The starting design was an antibody Fv modelled against a lipocalin/cytosolic fatty-acid binding domain-containing protein from Cucujiformia, where it sat across a helix and the neighbouring loops and strands. The poses and changes in binding described here all came from calculation, not experiment.

Target: MVLIEGKYAHQKSENLDEYFKANGVPYIPRKMMCSTNPTVEISKSGDKWTITTTTMFRTVAYTFKLGEGYEEHMPGTVLKSTTTLEGDKLITVCVAPNGSETVRTYSFSDEGMILTYKHKESQQEAIRHFKRL

Starting design: VH: DVQLQESGPSLVKPSQTLSLTCSVTGDSVDSNIWSWIRKFPGNRLEYMGFVLKKGETKYNPSLKSRISITRDTSKNQYYLDLNSVTTEDTATYYCANLEGDYWGQGTLVTVSA VL: DIVLTQSPATLSVTPGNSVSLSCRASQSVFDELHWYQQKSHESPRLLIKYADERISGIPSRFSGSGSGTDFTLSINSVETEDFGMYFCQQRLQLPITFGGGTKLEIK

A model of the two together, with the target as the first chain:
């Protein structure tokens, strides 16, 4: 049984710039997002989950119920997102207004969390590695 | 308690290179995105360029052939070189981080024969 | 280049009254707009980031609003220390650009 709730500190990333570029993130927000070392906190209260991402620039939190849509605000767009729990992984599917789709997968272990990003149309992928705090 | 301080000449002759130093304390020069901004007489601000954490630079296209931003991690400083200056480059020059929450005091550079 | 047009160029106000400063972008910058204050002989001071997020330590009488192309900085009950220049800055794309500024002065 892997614990999902907790705080996670960013260790390293792979291919973030190309991923965000493929997603159409404007240059300045893209470079800022790629240069951050976020802290992610995942918590649950009843049937509601909250994922809070803190960087030196901003703190952003989303609260949702599994399987129910919610809005995520990204530079230049607003996404319709749905998060599900499949086994011990959280999977967030995001749909942009133009219909393009991205998927984030949170995979957990005793050591930390791996956040995998995939942009379906371009097949670009990126990874952030986090250590459990 | 990050602090930035510009230093360099206050007078530069036309056609010469304007060279300025920004000394950074309270943060490492390779742990932030550092920039140069200038303010012309008449209160017009111009963003000149910046250097990313990994050393890549981006410059305002209006200055592309004349500007260079470099850094020295051992001295914890970063630099502006502006080549072939004219009187139109007379301005107060600021170092700042890209987020804009840390600024130096600014240094007035006059370009005059 | 994204042009930011600030109006009015000069705003005269009696301390205690409220004012609004306008910044209009030539194209949508979403919420990627910052507001700076610059008093005489001082460096710019970041007041508001991302259109409406007040920086820690900035008095609550300052607030930002808007998105897209039309942005407003509001100062509720202006104090004598608030006089000076105010600039908006877009950070969506290169080159990063500033507005021409609004001078806030005592009436």
């Amino acid at each position: 049984m892997v614990l999902i709730e907790g705080k996670y500190a960013h260790q390293k990333s792979e291919n973030l710039d190309e991923y965000f570029k493929a997603n159409g993130v404007p240059y300045i927000p893209r470079k800022m997002m790629c240069s951050t070392n976020p802290t992610v906190e995942i918590s649950k209260s009843g049937d509601k989950w909250t994922i809070t991402t803190t960087t030196m620039f901003r703190t952003v939190a989303y609260t949702f119920k599994l399987g129910e849509g919610y809005e995520e605000h990204m530079p230049g767009t607003v996404l319709k997102s749905t998060t599900t729990l499949e086994g011990d992984k959280l999977i967030t599917v995001c749909v942009a207004p133009n219909g393009s789709e991205t998927v984030r997968t949170y995979s957990f272990s005793d050591e930390g969390m791996i956040l995998t990003y995939k942009h379906k149309e371009s097949q670009q992928e990126a990874i952030r590695h986090f250590k459990r705090l | 308690d990050v602090q930035l301080q510009e230093s360099g000449p206050s007078l530069v002759k036309p056609s010469q290179t304007l060279s300025l130093t920004c000394s950074v304390t309270g943060d490492s020069v390779d742990s932030n995105i550092w920039s140069w901004i200038r303010k012309f007489p008449g209160n017009r601000l111009e963003y000149m360029g910046f250097v990313l954490k990994k050393g890549e630079t981006k410059y305002n296209p209006s200055l592309k052939s004349r500007i260079s931003i470099t850094r020295d991690t051992s001295k914890n400083q970063y630099y502006l070189d502006l080549n072939s200056v004219t009187t139109e480059d007379t301005a107060t020059y600021y170092c700042a981080n890209l987020e804009g929450d840390y600024w130096g005091q600014g240094t007035l550079v006059t370009v005059s024969a | 280049d994204i042009v930011l047009t600030q109006s009015p160029a000069t705003l005269s106000v009696t301390p205690g009254n409220s004012v609004s400063l306008s910044c209009r972008a030539s194209q949508s910058v979403f919420d990627e707009l910052h507001w700076y204050q610059q008093k005489s002989h001082e460096s710019p001071r970041l007041l508001i980031k991302y259109a409406d997020e007040r920086i820690s330590g900035i008095p609550s009488r300052f607030s930002g609003s808007g998105s897209g192309t039309d942005f407003t900085l509001s100062i509720n009950s202006v104090e004598t220390e608030d006089f000076g220049m105010y600039f908006c800055q877009q950070r969506l794309q290169l080159p990063i650009t500033f507005g021409g500024g609004t001078k806030l002065e005592i009436k």

Residues are numbered sequentially along each chain, and those without a VH or VL label belong to the target. On the helix, VH Phe50, VL Leu94 and VL Ile96 gathered around Ile28, while VH Glu56 formed a salt bridge with Lys31. Nearby, VH Glu99 lay against the loop residue Phe57. Arg58, on a strand, packed against VL Tyr50 and paired with VL Asp31 and VL Glu53. This design was the first reference, and each step was judged against the best design up to that point.

VL R91I, in CDR-L3, gave a comparable predicted binder and was not kept. Arginine and isoleucine both only grazed Ile28, Pro29 and Met32, so trading a charge for a hydrophobic group added no real packing.

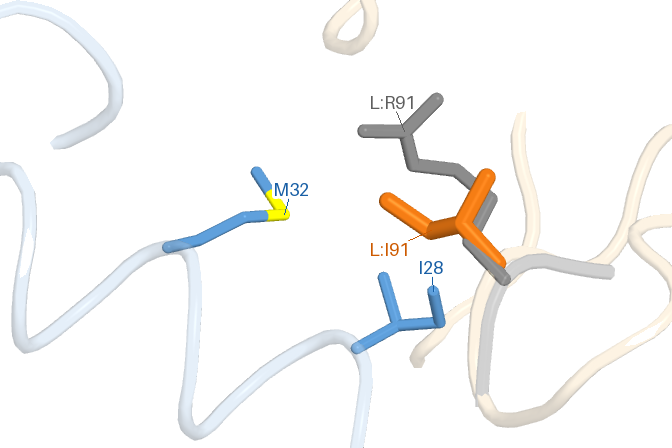
VL R91I is shown near Ile28 and Met32, with the old side chain gray, the new one orange and target residues blue. These views use one predicted model apiece and draw its polar contacts as dashes; the discussion ignores those that don't recur across predictions.

VL L92P made a poorer predicted binder. Proline packed on Pro26 as leucine had, and VH Glu56 even gained a hydrogen bond to Tyr27. The contacts did not explain the loss, though proline may have constrained the CDR-L3 backbone unfavorably.

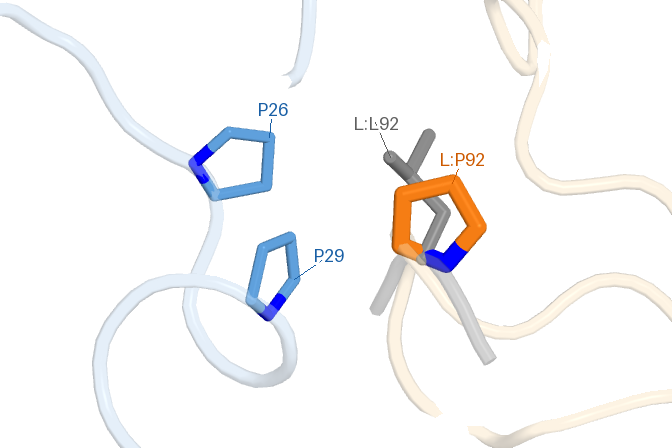
VL L92P is shown with Pro26 and Pro29.

With VH L52N+K58R+E99I, the design was neither a better nor a poorer predicted binder. In CDR-H2, VH Asn52 gave up leucine's packing on Lys31, while VH Arg58 stayed against Tyr27 and added a hydrogen bond to it. In CDR-H3, VH Ile99 kept the contact with Phe57. Gains and losses may have cancelled, and the reference stood.

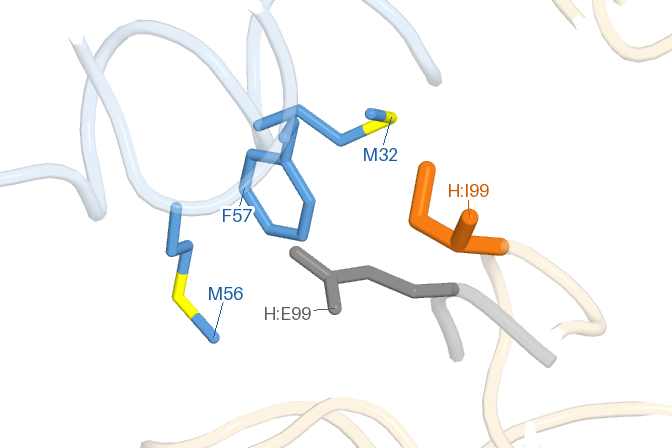
VH E99I is shown with Met32, Met56 and Phe57.

VL I96Y produced a far poorer predicted binder. Isoleucine had packed on Ile28 from CDR-L3, but with tyrosine the complex could not be modelled reliably. The larger ring probably did not fit among the side chains already surrounding Ile28.

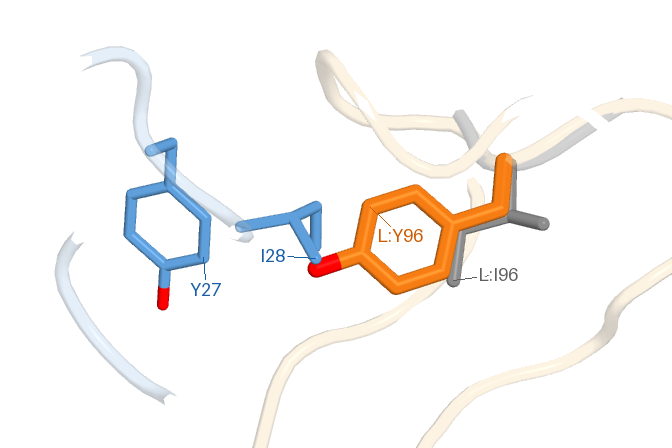
VL I96Y, laid onto the earlier design's pose, is shown with Tyr27 and Ile28.

VH I33F, in CDR-H1, yielded a better predicted binder and became the reference. Isoleucine had scarcely reached Ser35, whereas phenylalanine packed on both Ser35 and Lys31. A flat ring can rest along the hydrocarbon part of a lysine, and here it likely filled spare room beside the helix. Contacts also shifted elsewhere: VL Phe30 reached Thr77, for example, while VH Leu98 left Met32.

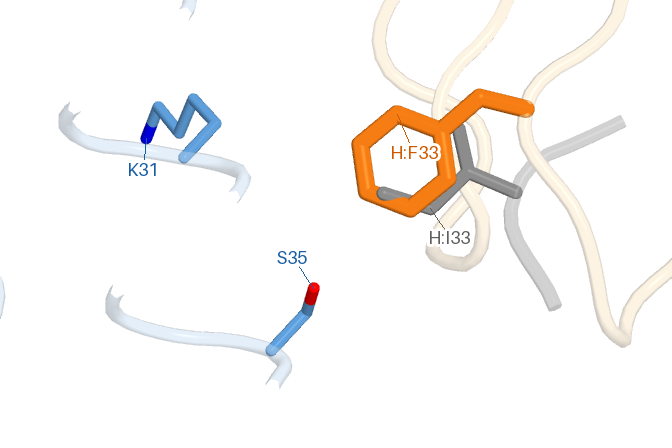
VH I33F is shown with Lys31 and Ser35.

A far better predicted binder came from VH E99M, which was also carried forward. Both residues packed on Phe57, so the difference probably lay in the kind of contact. Glutamate pays a price for shedding water beside a nonpolar ring, while flexible, uncharged methionine can mould itself to one. Isoleucine had brought no overall gain here, but its companion mutations may have masked a benefit, or its branched shape may have fitted less well.

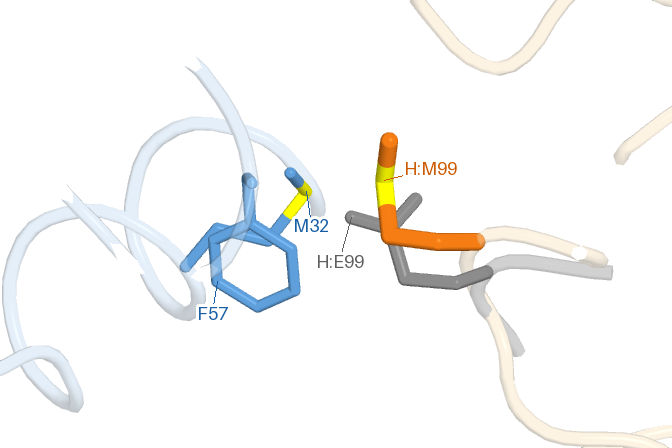
VH E99M is shown with Met32 and Phe57.

VH K58A left an equivalent predicted binder and was set aside. Alanine still packed on Tyr27, suggesting that lysine's length and charge were dispensable. A backbone hydrogen bond appeared between VL Leu92 and Ile28, while VH Phe33, VH Phe50 and VH Lys53 each lost some packing on the helix.

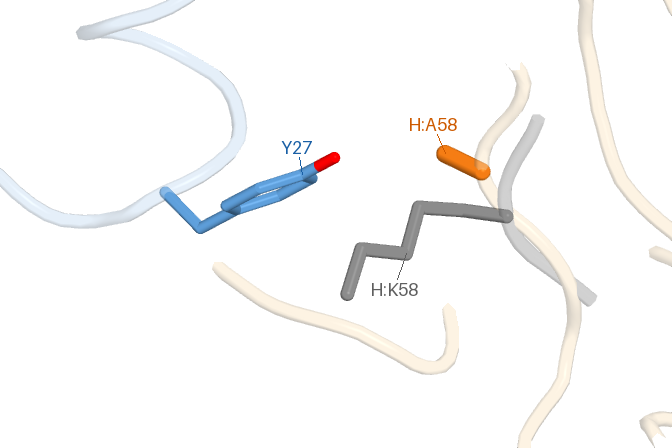
VH K58A is shown with Tyr27.

The CDR-L1 mutation VL E32Y also gave a similar predicted binder, so the reference was unchanged. Glutamate had only brushed Pro29 and Pro75, while tyrosine packed on both. Aromatic rings often sit well against proline, yet the added contact brought no clear gain.

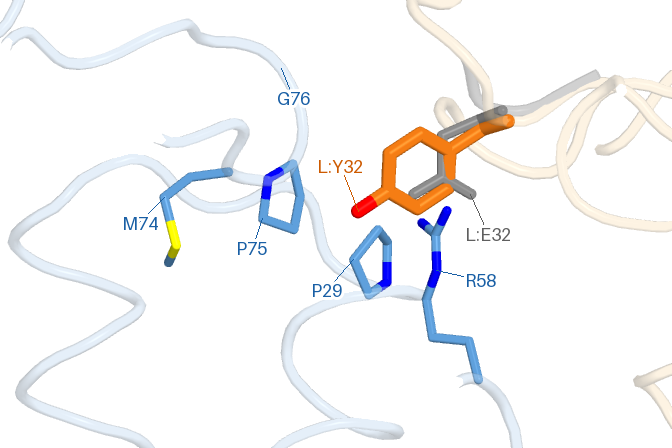
VL E32Y is shown with Pro29, Arg58, Met74, Pro75 and Gly76.

After VL E53D, in CDR-L2, the design remained about as good a predicted binder, and glutamate was retained. The shorter aspartate lost the salt bridge to Arg58 and made no lasting contact with the target. That bridge apparently contributed little, perhaps because Arg58 had another acidic partner in VL Asp31.

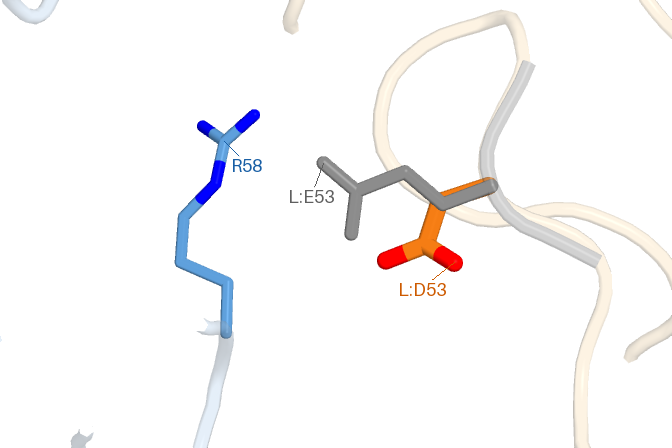
VL E53D is shown with Arg58.

VL E32F+K49L+Y50W resulted in a far poorer predicted binder. VL Phe32 packed on Pro26, Pro29 and Pro75, and VL Trp50 stayed against Arg58, but leucine at framework position 49 could not make lysine's hydrogen bond to the Phe57 backbone. Since a ring had been tolerated at VL 32, the lost bond and the bulkier tryptophan were the likelier causes, although this step could not separate them.

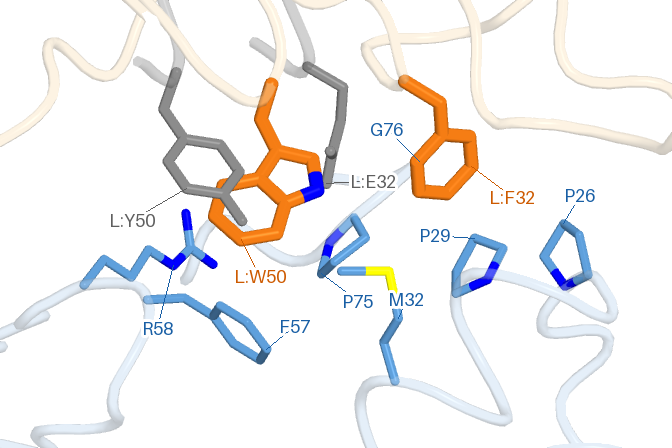
VL Y50W and VL E32F are shown with Pro26, Pro29, Met32, Phe57, Arg58, Pro75 and Gly76.

On its own, the CDR-L2 mutation VL Y50E made a much poorer predicted binder. Glutamate replaced tyrosine's packing on Arg58 with a salt bridge. Across the interface, VH Glu56 lost its bridge to Lys31, and both it and VH Phe50 lost packing on Tyr27. An aromatic face can support arginine's flat, charged end, and this probably served better than another acid in an already acidic neighbourhood.

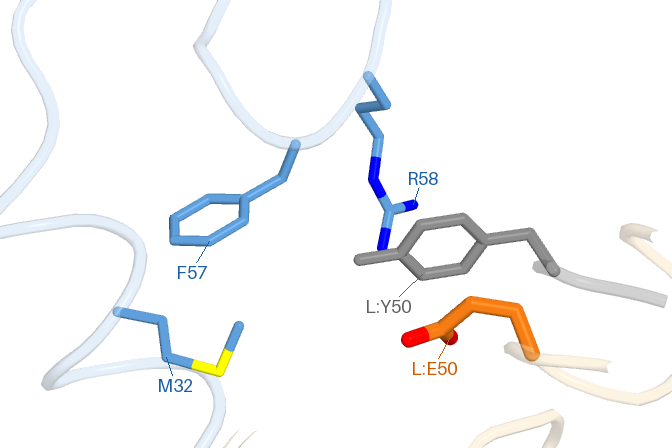
VL Y50E is shown with Met32, Phe57 and Arg58.

VH N32D+L52T together with VL Q93Y gave a better predicted binder, which became the reference with all three mutations. VH Asp32, in CDR-H1, barely met Met56, just like the asparagine before it. VH Thr52 gave up leucine's packing on Lys31 and only skimmed Tyr27. In CDR-L3, VL Tyr93 packed on Pro26, which glutamine had hardly reached. That ring against proline was a plausible source of the gain, but it was not tested alone.

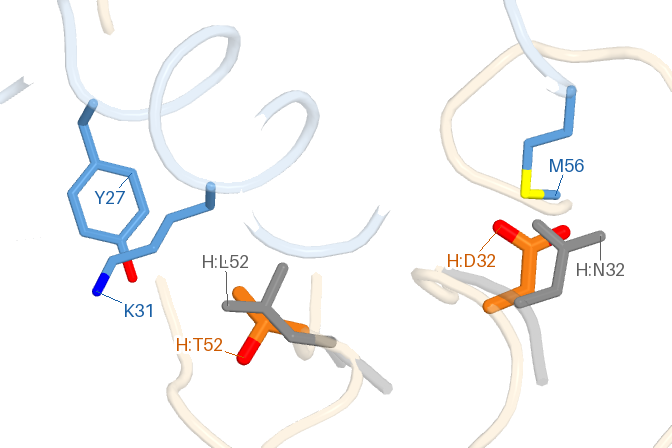
VH L52T and VH N32D are shown with Tyr27, Lys31 and Met56.

The reversion VH D32N was an equally good predicted binder, or nearly so, and aspartate stayed. Either residue lay at the fringe of Met56. The preceding gain therefore seemed to come from VH L52T, VL Q93Y or the two together.

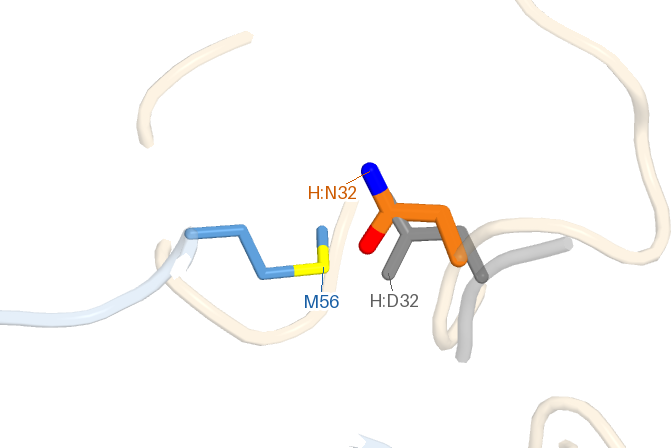
VH D32N is shown with Met56.

VL Y50Q led to a poorer predicted binder and was dropped. Glutamine packed on Arg58 and added a hydrogen bond to it, while VH Leu98 reached Ile28 and VH Phe33 lost Ser35. As with glutamate, a new polar interaction did not appear to make up for the tyrosine ring.

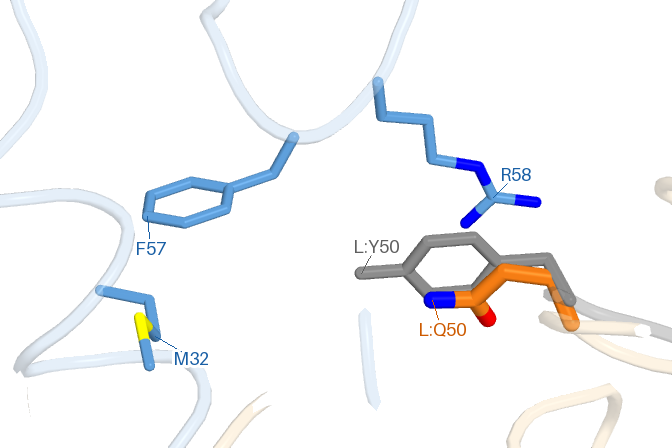
VL Y50Q is shown with Met32, Phe57 and Arg58.

The best design overall carried VH N32D+I33F+L52T+E99M and VL Q93Y. It was a far better predicted binder than the start, and its interface was modelled with confidence.

Final design: VH: DVQLQESGPSLVKPSQTLSLTCSVTGDSVDSDFWSWIRKFPGNRLEYMGFVTKKGETKYNPSLKSRISITRDTSKNQYYLDLNSVTTEDTATYYCANLMGDYWGQGTLVTVSA VL: DIVLTQSPATLSVTPGNSVSLSCRASQSVFDELHWYQQKSHESPRLLIKYADERISGIPSRFSGSGSGTDFTLSINSVETEDFGMYFCQQRLYLPITFGGGTKLEIK

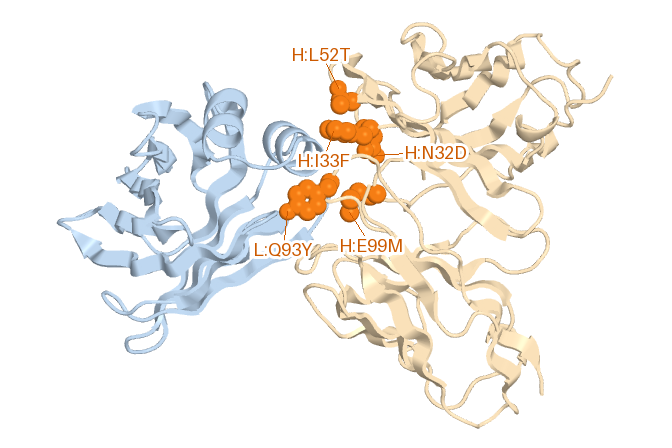
The whole final complex is shown with the target pale blue, the binder pale orange and the side chains that differ from the start as orange spheres.

For this target, the predictions favored well-fitted nonpolar packing over added polar contacts. The clearest preferences were for methionine over glutamate at VH 99 against Phe57, an aromatic ring at VH 33 along Lys31 and Ser35, and tyrosine at VL 50 against Arg58. Around Ile28, they favored keeping a compact aliphatic residue at VL 96, alongside VL Leu94 and VH Phe50. Pro26 was covered by VL Leu92 and, with less certain benefit, VL Tyr93.

The best model also kept salt bridges from VH Glu56 to Lys31 and from VL Asp31 to Arg58, plus hydrogen bonds from VH Lys53 and VL Lys49 to the target backbone, though none was tested alone. VH 32, VH 58, VL 32, VL 53 and VL 91 tolerated the substitutions tried singly. The predictions argued against a large ring at VL 96, proline at VL 92, glutamate or glutamine at VL 50, and the combination that replaced both VL Lys49 and VL Tyr50.